# Mutating a nanobody against an ArsR family regulator

The target is an ArsR family transcriptional regulator from Bacillota.

Target sequence: MGNEHNALACGNFIEDSIDFDFYKALFDPVRSKILVYIASSGKKSVNEIAENFTQDRSVISRHLDLMSRYGIISKTKINRYVFYEVNSTFILDKFEETTENLKRLLEITKSK

Starting nanobody, numbered sequentially along the chain: EVQLVESGGGLVQAGGSLRLSCVASGIDLGRNSMAWYRQPPGNERDWVATIGRRRTEYADSVKGRFTVSRDNAKNTLYLQMNSLEPEDTATYYCWDYRYRIWGQGTLVTVSS

Co-folded model of the target and the binder:
Amino acid sequence: MGNEHNALACGNFIEDSIDFDFYKALFDPVRSKILVYIASSGKKSVNEIAENFTQDRSVISRHLDLMSRYGIISKTKINRYVFYEVNSTFILDKFEETTENLKRLLEITKSK
Amino acid sequence: EVQLVESGGGLVQAGGSLRLSCVASGIDLGRNSMAWYRQPPGNERDWVATIGRRRTEYADSVKGRFTVSRDNAKNTLYLQMNSLEPEDTATYYCWDYRYRIWGQGTLVTVSS
Repeated sequence: MGNEHNALACGNFIEDSIDFDFYKALFDPVRSKILVYIASSGKKSVNEIAENFTQDRSVISRHLDLMSRYGIISKTKINRYVFYEVNSTFILDKFEETTENLKRLLEITKSK
Repeated sequence: EVQLVESGGGLVQAGGSLRLSCVASGIDLGRNSMAWYRQPPGNERDWVATIGRRRTEYADSVKGRFTVSRDNAKNTLYLQMNSLEPEDTATYYCWDYRYRIWGQGTLVTVSS
């Protein structure tokens, strides 16, 4: 790590170490239940998901759009229908990025 | 301020090659998952490739022809495009999954 990163890197490093918005998107009470449902049931459409939740279809669709934008789920279009499935590889990548960032933060704070 | 600036686009004949660059400022792009997207004329942006710390993924339409890489010392993301086809004509954008921002884009035109 170069010297020009001292003050800026410390501030940016703390804010960059955890993508809180991603984890808020992932760990939302409704979205986490949607995630578990798709993970255990496989590829699902909006209608199939909504049938298993008390929220309106439009609310479910909004959650799915957000999860998709954050990379938590993937969209697949088959004919005219859209299906969603868990993007386990990307979720794993995100946790690994966070872990490595926190390890670096710990190394910096241990340096005197 | 976080910025992404793409470059390297241009006119190329089918079968040719181009290397696109995306220079990041205000962030350390080596810590985040990054992606290339493209927007063909009159169409929506399509995902091209994602590079995380450990894994790289490609859209089926570009596998074997495109390679994404990054140079952390230069804070730059690259897209090497080989065996270009007219269907690859698009404005190419880099995307940062941590800050969820786009670059301005660079136009690639592939003529037959």

All structures and binding effects here are computed predictions, and experiments might show something different.

## Candidate 1: R98Y

The binder's R98, in CDR3, packed against target D19, formed a salt bridge with it and hydrogen-bonded to the backbone of target E15. The predicted interface with R98Y was likely worse than that of the baseline, the starting design, which was kept. The variant could not be placed confidently. Tyrosine can donate a hydrogen bond, but probably missed arginine's charge beside the aspartate.

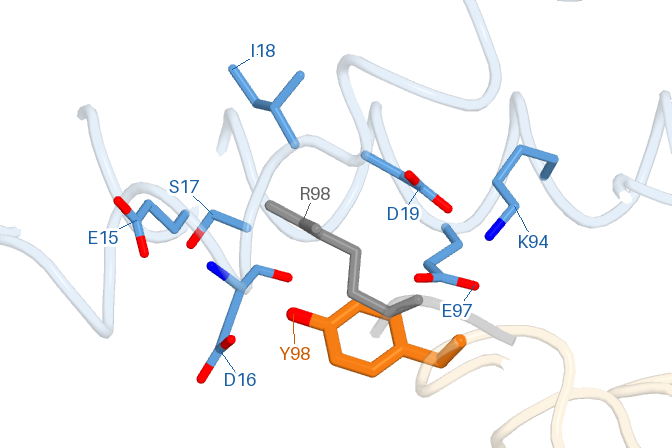
R98Y near target E15, D16 and D19, with the old side chain gray, the new one orange and target residues blue. Throughout, dashed lines are the polar contacts of just the one model drawn; a bond that most other predictions lack is treated as absent in the text.

## Candidate 2: R31S + Y97K

In the binder, R31 of CDR1 sat near the like-charged target R104, and Y97 of CDR3 packed against target F90. With both mutations, predicted binding would probably be severely compromised, so neither was kept. No reliable pose emerged. Lysine may suit an aromatic neighbor poorly, but the two effects could not be separated.

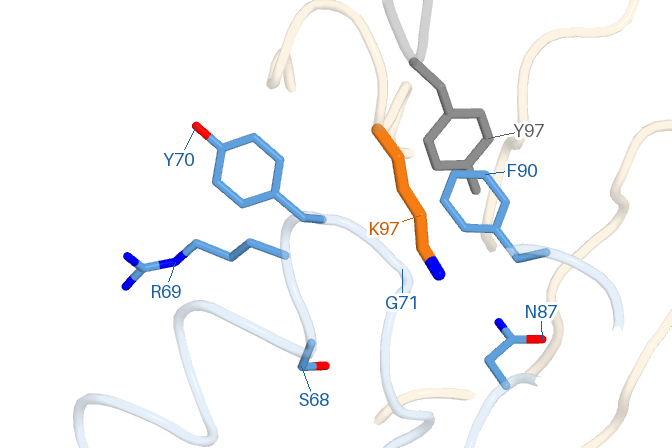
Y97K with target R69, Y70, G71 and F90.

## Candidate 3: R98N

This mutation put a short, neutral amide in place of the arginine that paired with target D19. Carrying R98N, the modelled complex appeared less stable than the baseline, which stood. Its pose was uncertain. Since tyrosine and asparagine both fell short, the position probably needed charge, perhaps with reach.

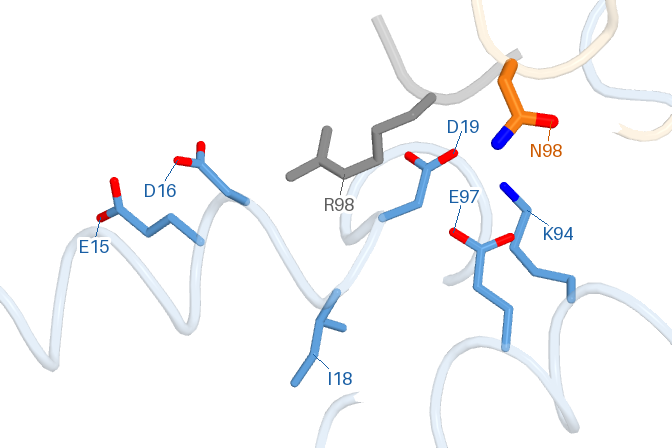
R98N with target E15, D16 and D19.

## Candidate 4: R31G + N32S

Both mutations shortened CDR1 side chains: R31 lay near target R104, and N32 only grazed target E97. The predicted interface was likely worse than the baseline's, and the pair was dropped. The binder's placement was unreliable. The old contacts did not explain this loss, though glycine may have loosened the loop.

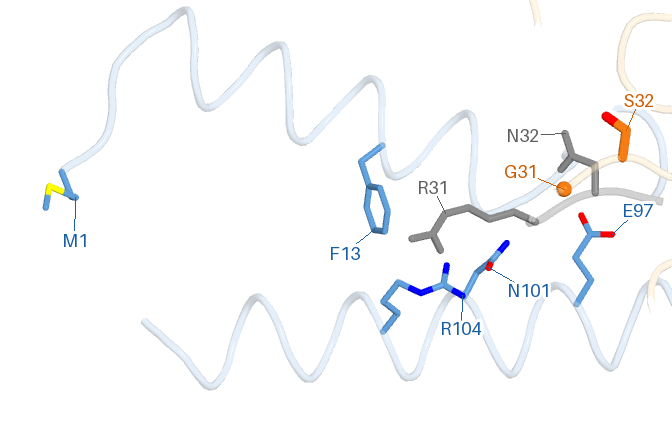
R31G and N32S with target E97, N101 and R104.

## Candidate 5: N32Y + E57N

The binder's N32 brushed target E97, while E57, in CDR2, packed against target T89. With these mutations, predicted binding would probably be improved, and this became the baseline. Y32 now packed against target E97, and N57 scarcely reached T89. The ring may have added contact area, and removing a negative charge may have suited this acidic face. Neither could be credited alone.

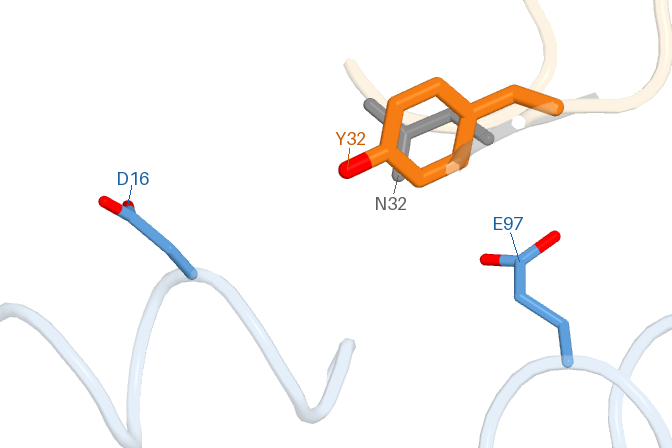
N32Y with target D16 and E97.

## Candidate 6: Y32G

This mutation removed the binder's ring lying against target E97. Carrying Y32G, the modelled complex appeared less stable than the baseline, so tyrosine stayed. No dependable pose was found. The result suggested that Y32 contributed, through packing or by keeping CDR1 less flexible than glycine would.

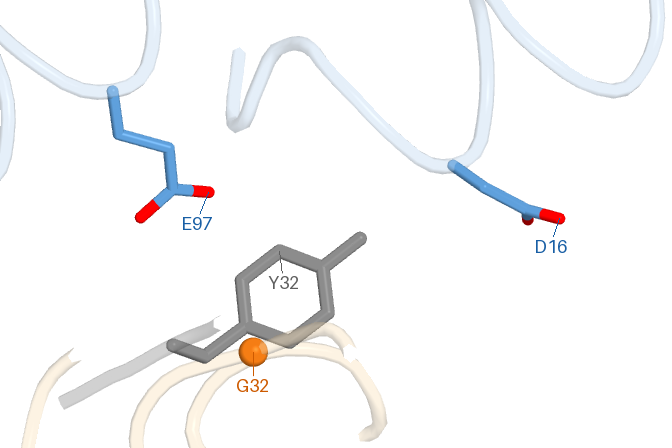
Y32G with target D16 and E97.

## Candidate 7: R55P + Y97V

The binder's R55, in CDR2, packed against target L92 and formed salt bridges with target D93 and E96; Y97 rested on target F90. The predicted interface was likely far worse than the baseline's, and both mutations were discarded. The pose was unresolved. Proline restricts the backbone and cannot donate hydrogen bonds, which may have disrupted CDR2, although valine could share the blame.

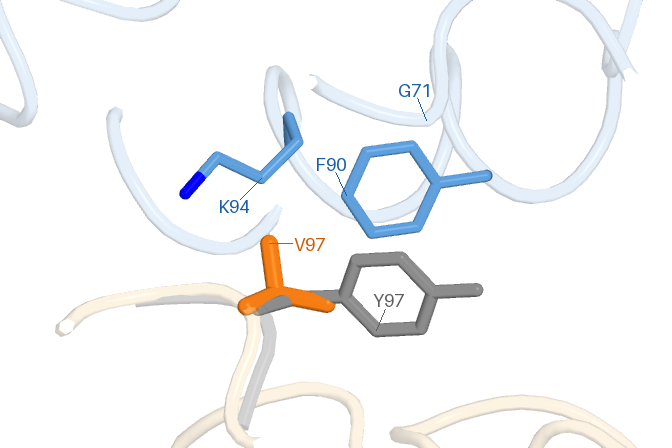
Y97V, laid onto the earlier design's pose, with target G71, F90 and K94.

## Candidate 8: R53F + R54K

In the binder's CDR2, R53 packed against target E97 and E100, while R54 packed against target E96 and formed salt bridges with E96 and E100. With both mutations, predicted binding would probably be about unchanged, so the baseline stood.

F53 lay against all three glutamates. K54 still touched E96 but lost the salt bridges, and both it and R55 gained backbone hydrogen bonds with target D93. Elsewhere, the binder's Y32 lost its packing and R98 its bond to target D16. These gains and losses may have cancelled.

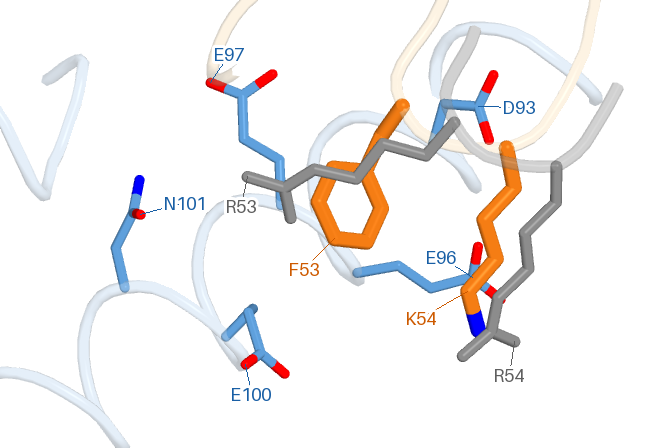
R53F and R54K with target D93, E96, E97 and E100.

## Candidate 9: Y97F + R100M

The binder's Y97 packed against target F90. Its CDR3 neighbor R100 paired with target D19 and packed against target Y70, despite lying near the positive target K94. Carrying both mutations, the modelled complex appeared much less stable than the baseline, and neither was retained. No trustworthy pose resulted. Methionine cannot form a salt bridge, a plausible cost, but the lost tyrosine hydroxyl could also have mattered.

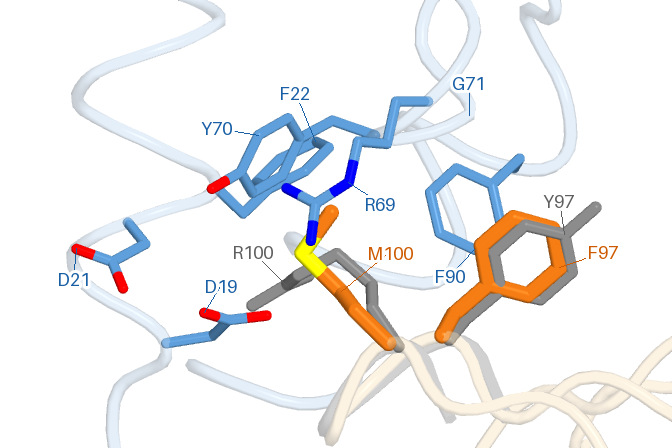
R100M and Y97F, laid onto the earlier design's pose, with target D19, Y70 and F90.

## Candidate 10: R31K + R98N

In this baseline, the binder's R31 hydrogen-bonded to target N101, near R104. R98 held target D19 and the backbone of target E15 and D16. The predicted interface was likely worse than the baseline's, so the pair was set aside. With placement uncertain and R98N already unfavorable alone, little could be inferred about lysine.

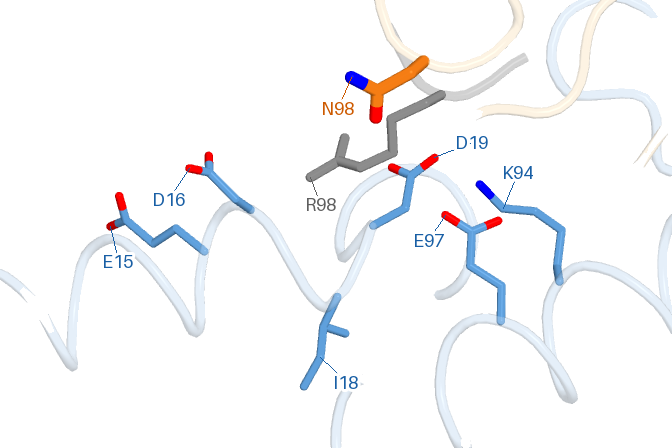
R98N with target E15, D16 and D19.

## Candidate 11: R98N

Here R98N came alone, in the binder carrying Y32 and N57, replacing the arginine that reached target E15, D16 and D19. Predicted binding would probably be compromised, and arginine stayed. The pose was again doubtful, suggesting that the earlier gain had not made these CDR3 contacts dispensable.

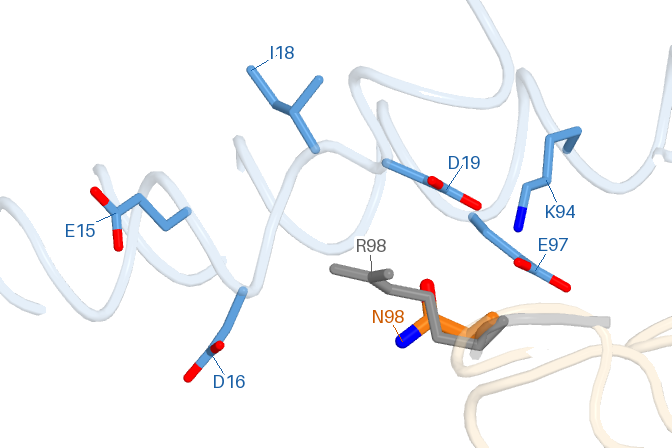
R98N beside target E15, D16, I18 and D19.

## Candidate 12: Y32Q + S33T

In the binder's CDR1, Y32 packed against target E97 and S33 against target F90. Carrying both mutations, the modelled complex appeared far less stable than the baseline, which remained. The binder could not be positioned reliably. Threonine's extra methyl may have crowded F90, while glutamine gave up the ring; neither explanation was tested alone.

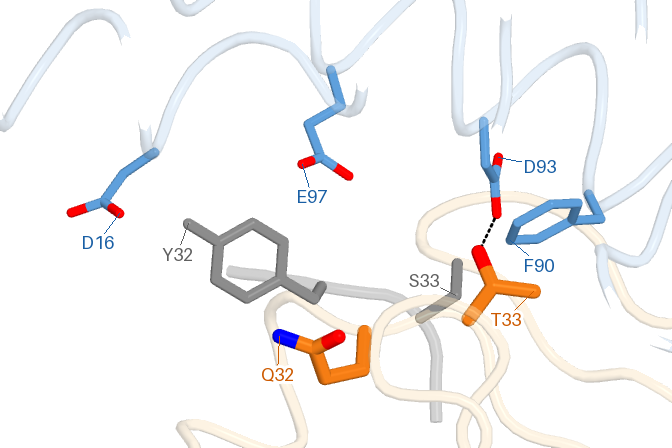
S33T and Y32Q with target F90, D93 and E97.

## Candidate 13: Y32M + R98N

These mutations replaced the binder's ring against target E97 and its arginine at target D19. The predicted interface was likely worse than the baseline's, and neither was adopted. There was no convincing pose. R98N could account for the decline, leaving methionine's effect unclear.

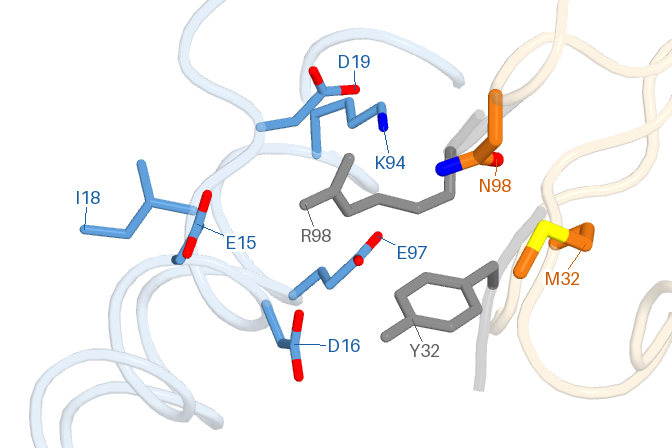
R98N and Y32M with target D16, D19 and E97.

## Candidate 14: Y32R + Y97F

The binder's two tyrosines packed against target E97 and F90, respectively. With both replaced, predicted binding would probably be badly compromised, so both stayed. No pose was dependable enough to interpret. Arginine near glutamate and phenylalanine for tyrosine each look reasonable, and the old contacts did not explain so large a loss.

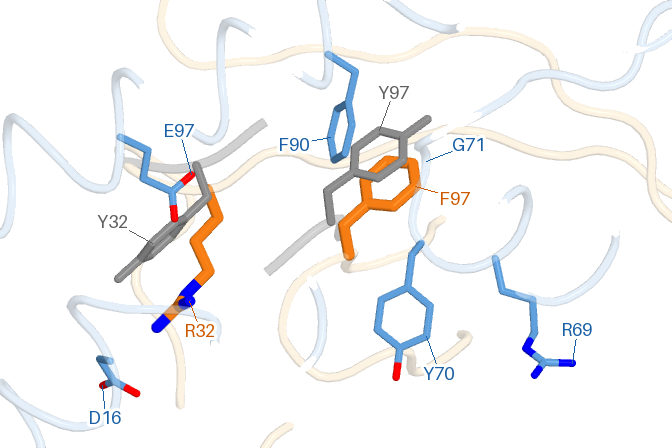
Y97F and Y32R with target Y70, F90 and E97.

## Candidate 15: R55H

The binder's R55 lay against target L92 and formed salt bridges with target D93 and E96. Carrying R55H, the modelled complex appeared more stable than the baseline and replaced it. H55 packed against target T89 and D93 and hydrogen-bonded to D93, including through the backbone. The binder's R31 also gained packing against target R104. A compact ring with close hydrogen bonds may have fitted this helix better than a long, flexible cation.

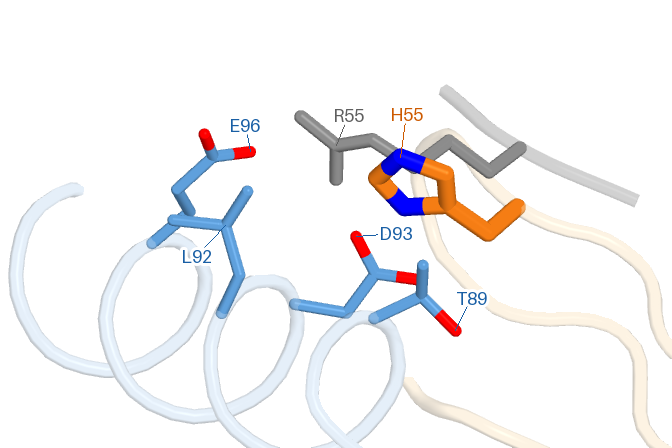
R55H with target T89, L92, D93 and E96.

## Candidate 16: R31K + Y97G

The binder's R31 now packed against the like-charged target R104. Y97 touched target Y70, G71 and F90 and made a backbone hydrogen bond with target K94. The predicted interface was likely better than the baseline's, and both mutations were carried forward.

K31 remained near R104 without packing against it, and G97 kept only the backbone bond. The binder's framework gained contacts: N43 hydrogen-bonded to target K77, and W47 packed against target S74 and formed a backbone-to-backbone bond with K75. Meanwhile, binder R53 lost its packing and H55 its backbone bond. Removing the ring may have let the framework settle against the target's strand, which the larger replacements would not allow, but lysine's share was unknown.

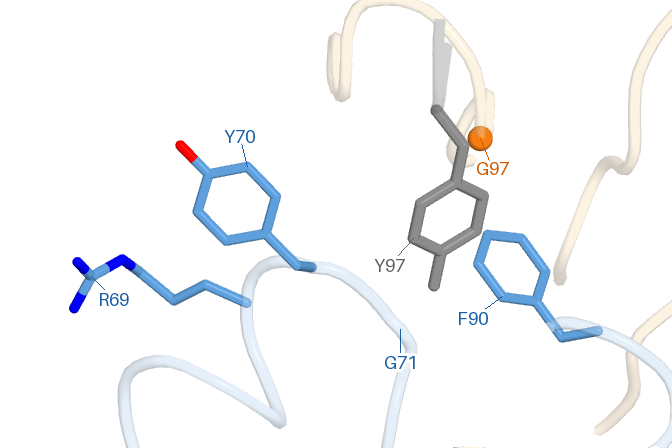
Y97G with target R69, Y70, G71 and F90.

## Candidate 17: K31N + R100F

The binder's K31 sat near target R104, while R100 paired with target D19 and packed against target Y70. With both mutations, predicted binding would probably be greatly compromised, so the baseline held. The pose was indeterminate. As with methionine, losing the salt bridge at position 100 was a plausible cause, though again a second mutation came with it.

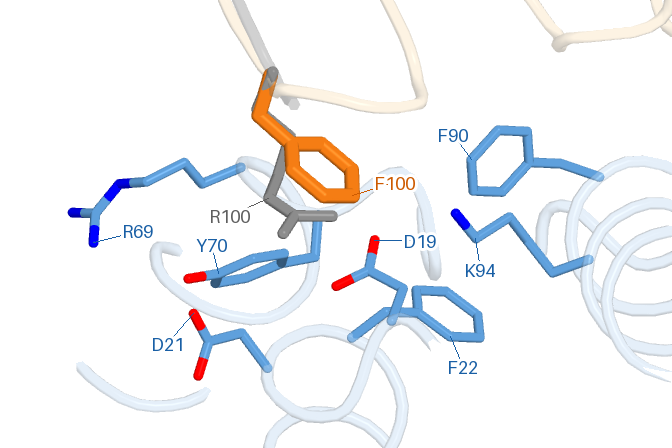
R100F with target D19, F22, Y70 and K94.

## Candidate 18: Y32H + H55R

By now the binder's Y32 only skimmed target D16 and E97. H55 packed against target T89 and L92 and hydrogen-bonded to D93. Carrying both mutations, the modelled complex appeared about as stable as the baseline, which was kept.

H32 grazed target E97, and R55 kept the packing while restoring salt bridges with D93 and E96. Binder R53 and R54 gained contacts, and K31 no longer lay near target R104. However, binder W47 lost its bond to target K75, and binder D60 its salt bridge with target K43. CDR2 gains may have offset framework losses, so histidine's advantage may depend on context.

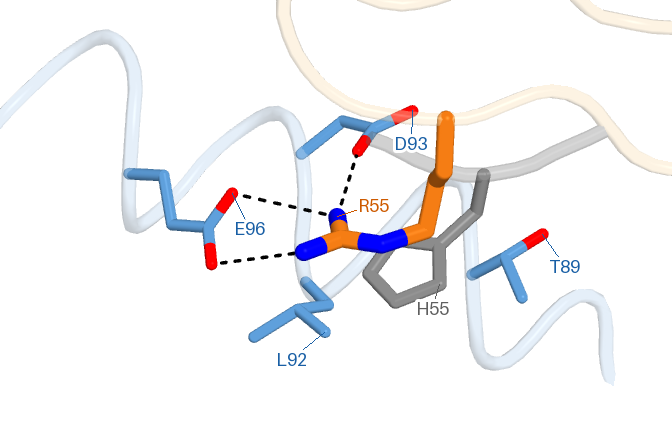
H55R with target T89, L92, D93 and E96.

## The final design

The best design was candidate 16, carrying R31K + N32Y + R55H + E57N + Y97G. Its interface was modelled confidently, and its predicted binding was far better than the starting design's.

Final sequence: EVQLVESGGGLVQAGGSLRLSCVASGIDLGKYSMAWYRQPPGNERDWVATIGRRHTNYADSVKGRFTVSRDNAKNTLYLQMNSLEPEDTATYYCWDGRYRIWGQGTLVTVSS

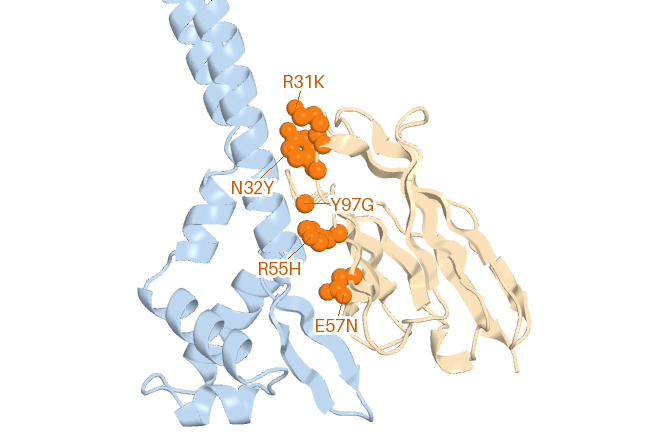
The final complex, with the target pale blue, the binder pale orange and side chains that differ from the start as orange spheres.

## What the predictions favor for this target

The predictions favored arginine at binder position 98, pairing with target D19 and bonding to the backbone of E15 and D16. Arginine at 100, reaching target D19 and Y70, also seemed important, although it was never mutated alone.

Along the target's helix from T89 to E97, they favored histidine at binder position 55 for packing and hydrogen bonding, with arginine workable in one combination. Binder R54 paired with target E96, but R53F + R54K was tolerated. A ring at 32 seemed useful, and the small S33 sat against target F90.

Binder W95 covered target Y70 and F90, while glycine at 97, together with K31, was favored over tyrosine. Framework residues N43, E44, W47 and D60 met target K77, K75, S74 and K43, though none was mutated.

The clearest changes to avoid were neutral replacements of binder R98 and glycine at 32. Hydrophobic residues at 100, proline at 55, threonine at 33, and lysine, valine or phenylalanine at 97 all accompanied large predicted losses, but only in pairs, so each remained a suspect.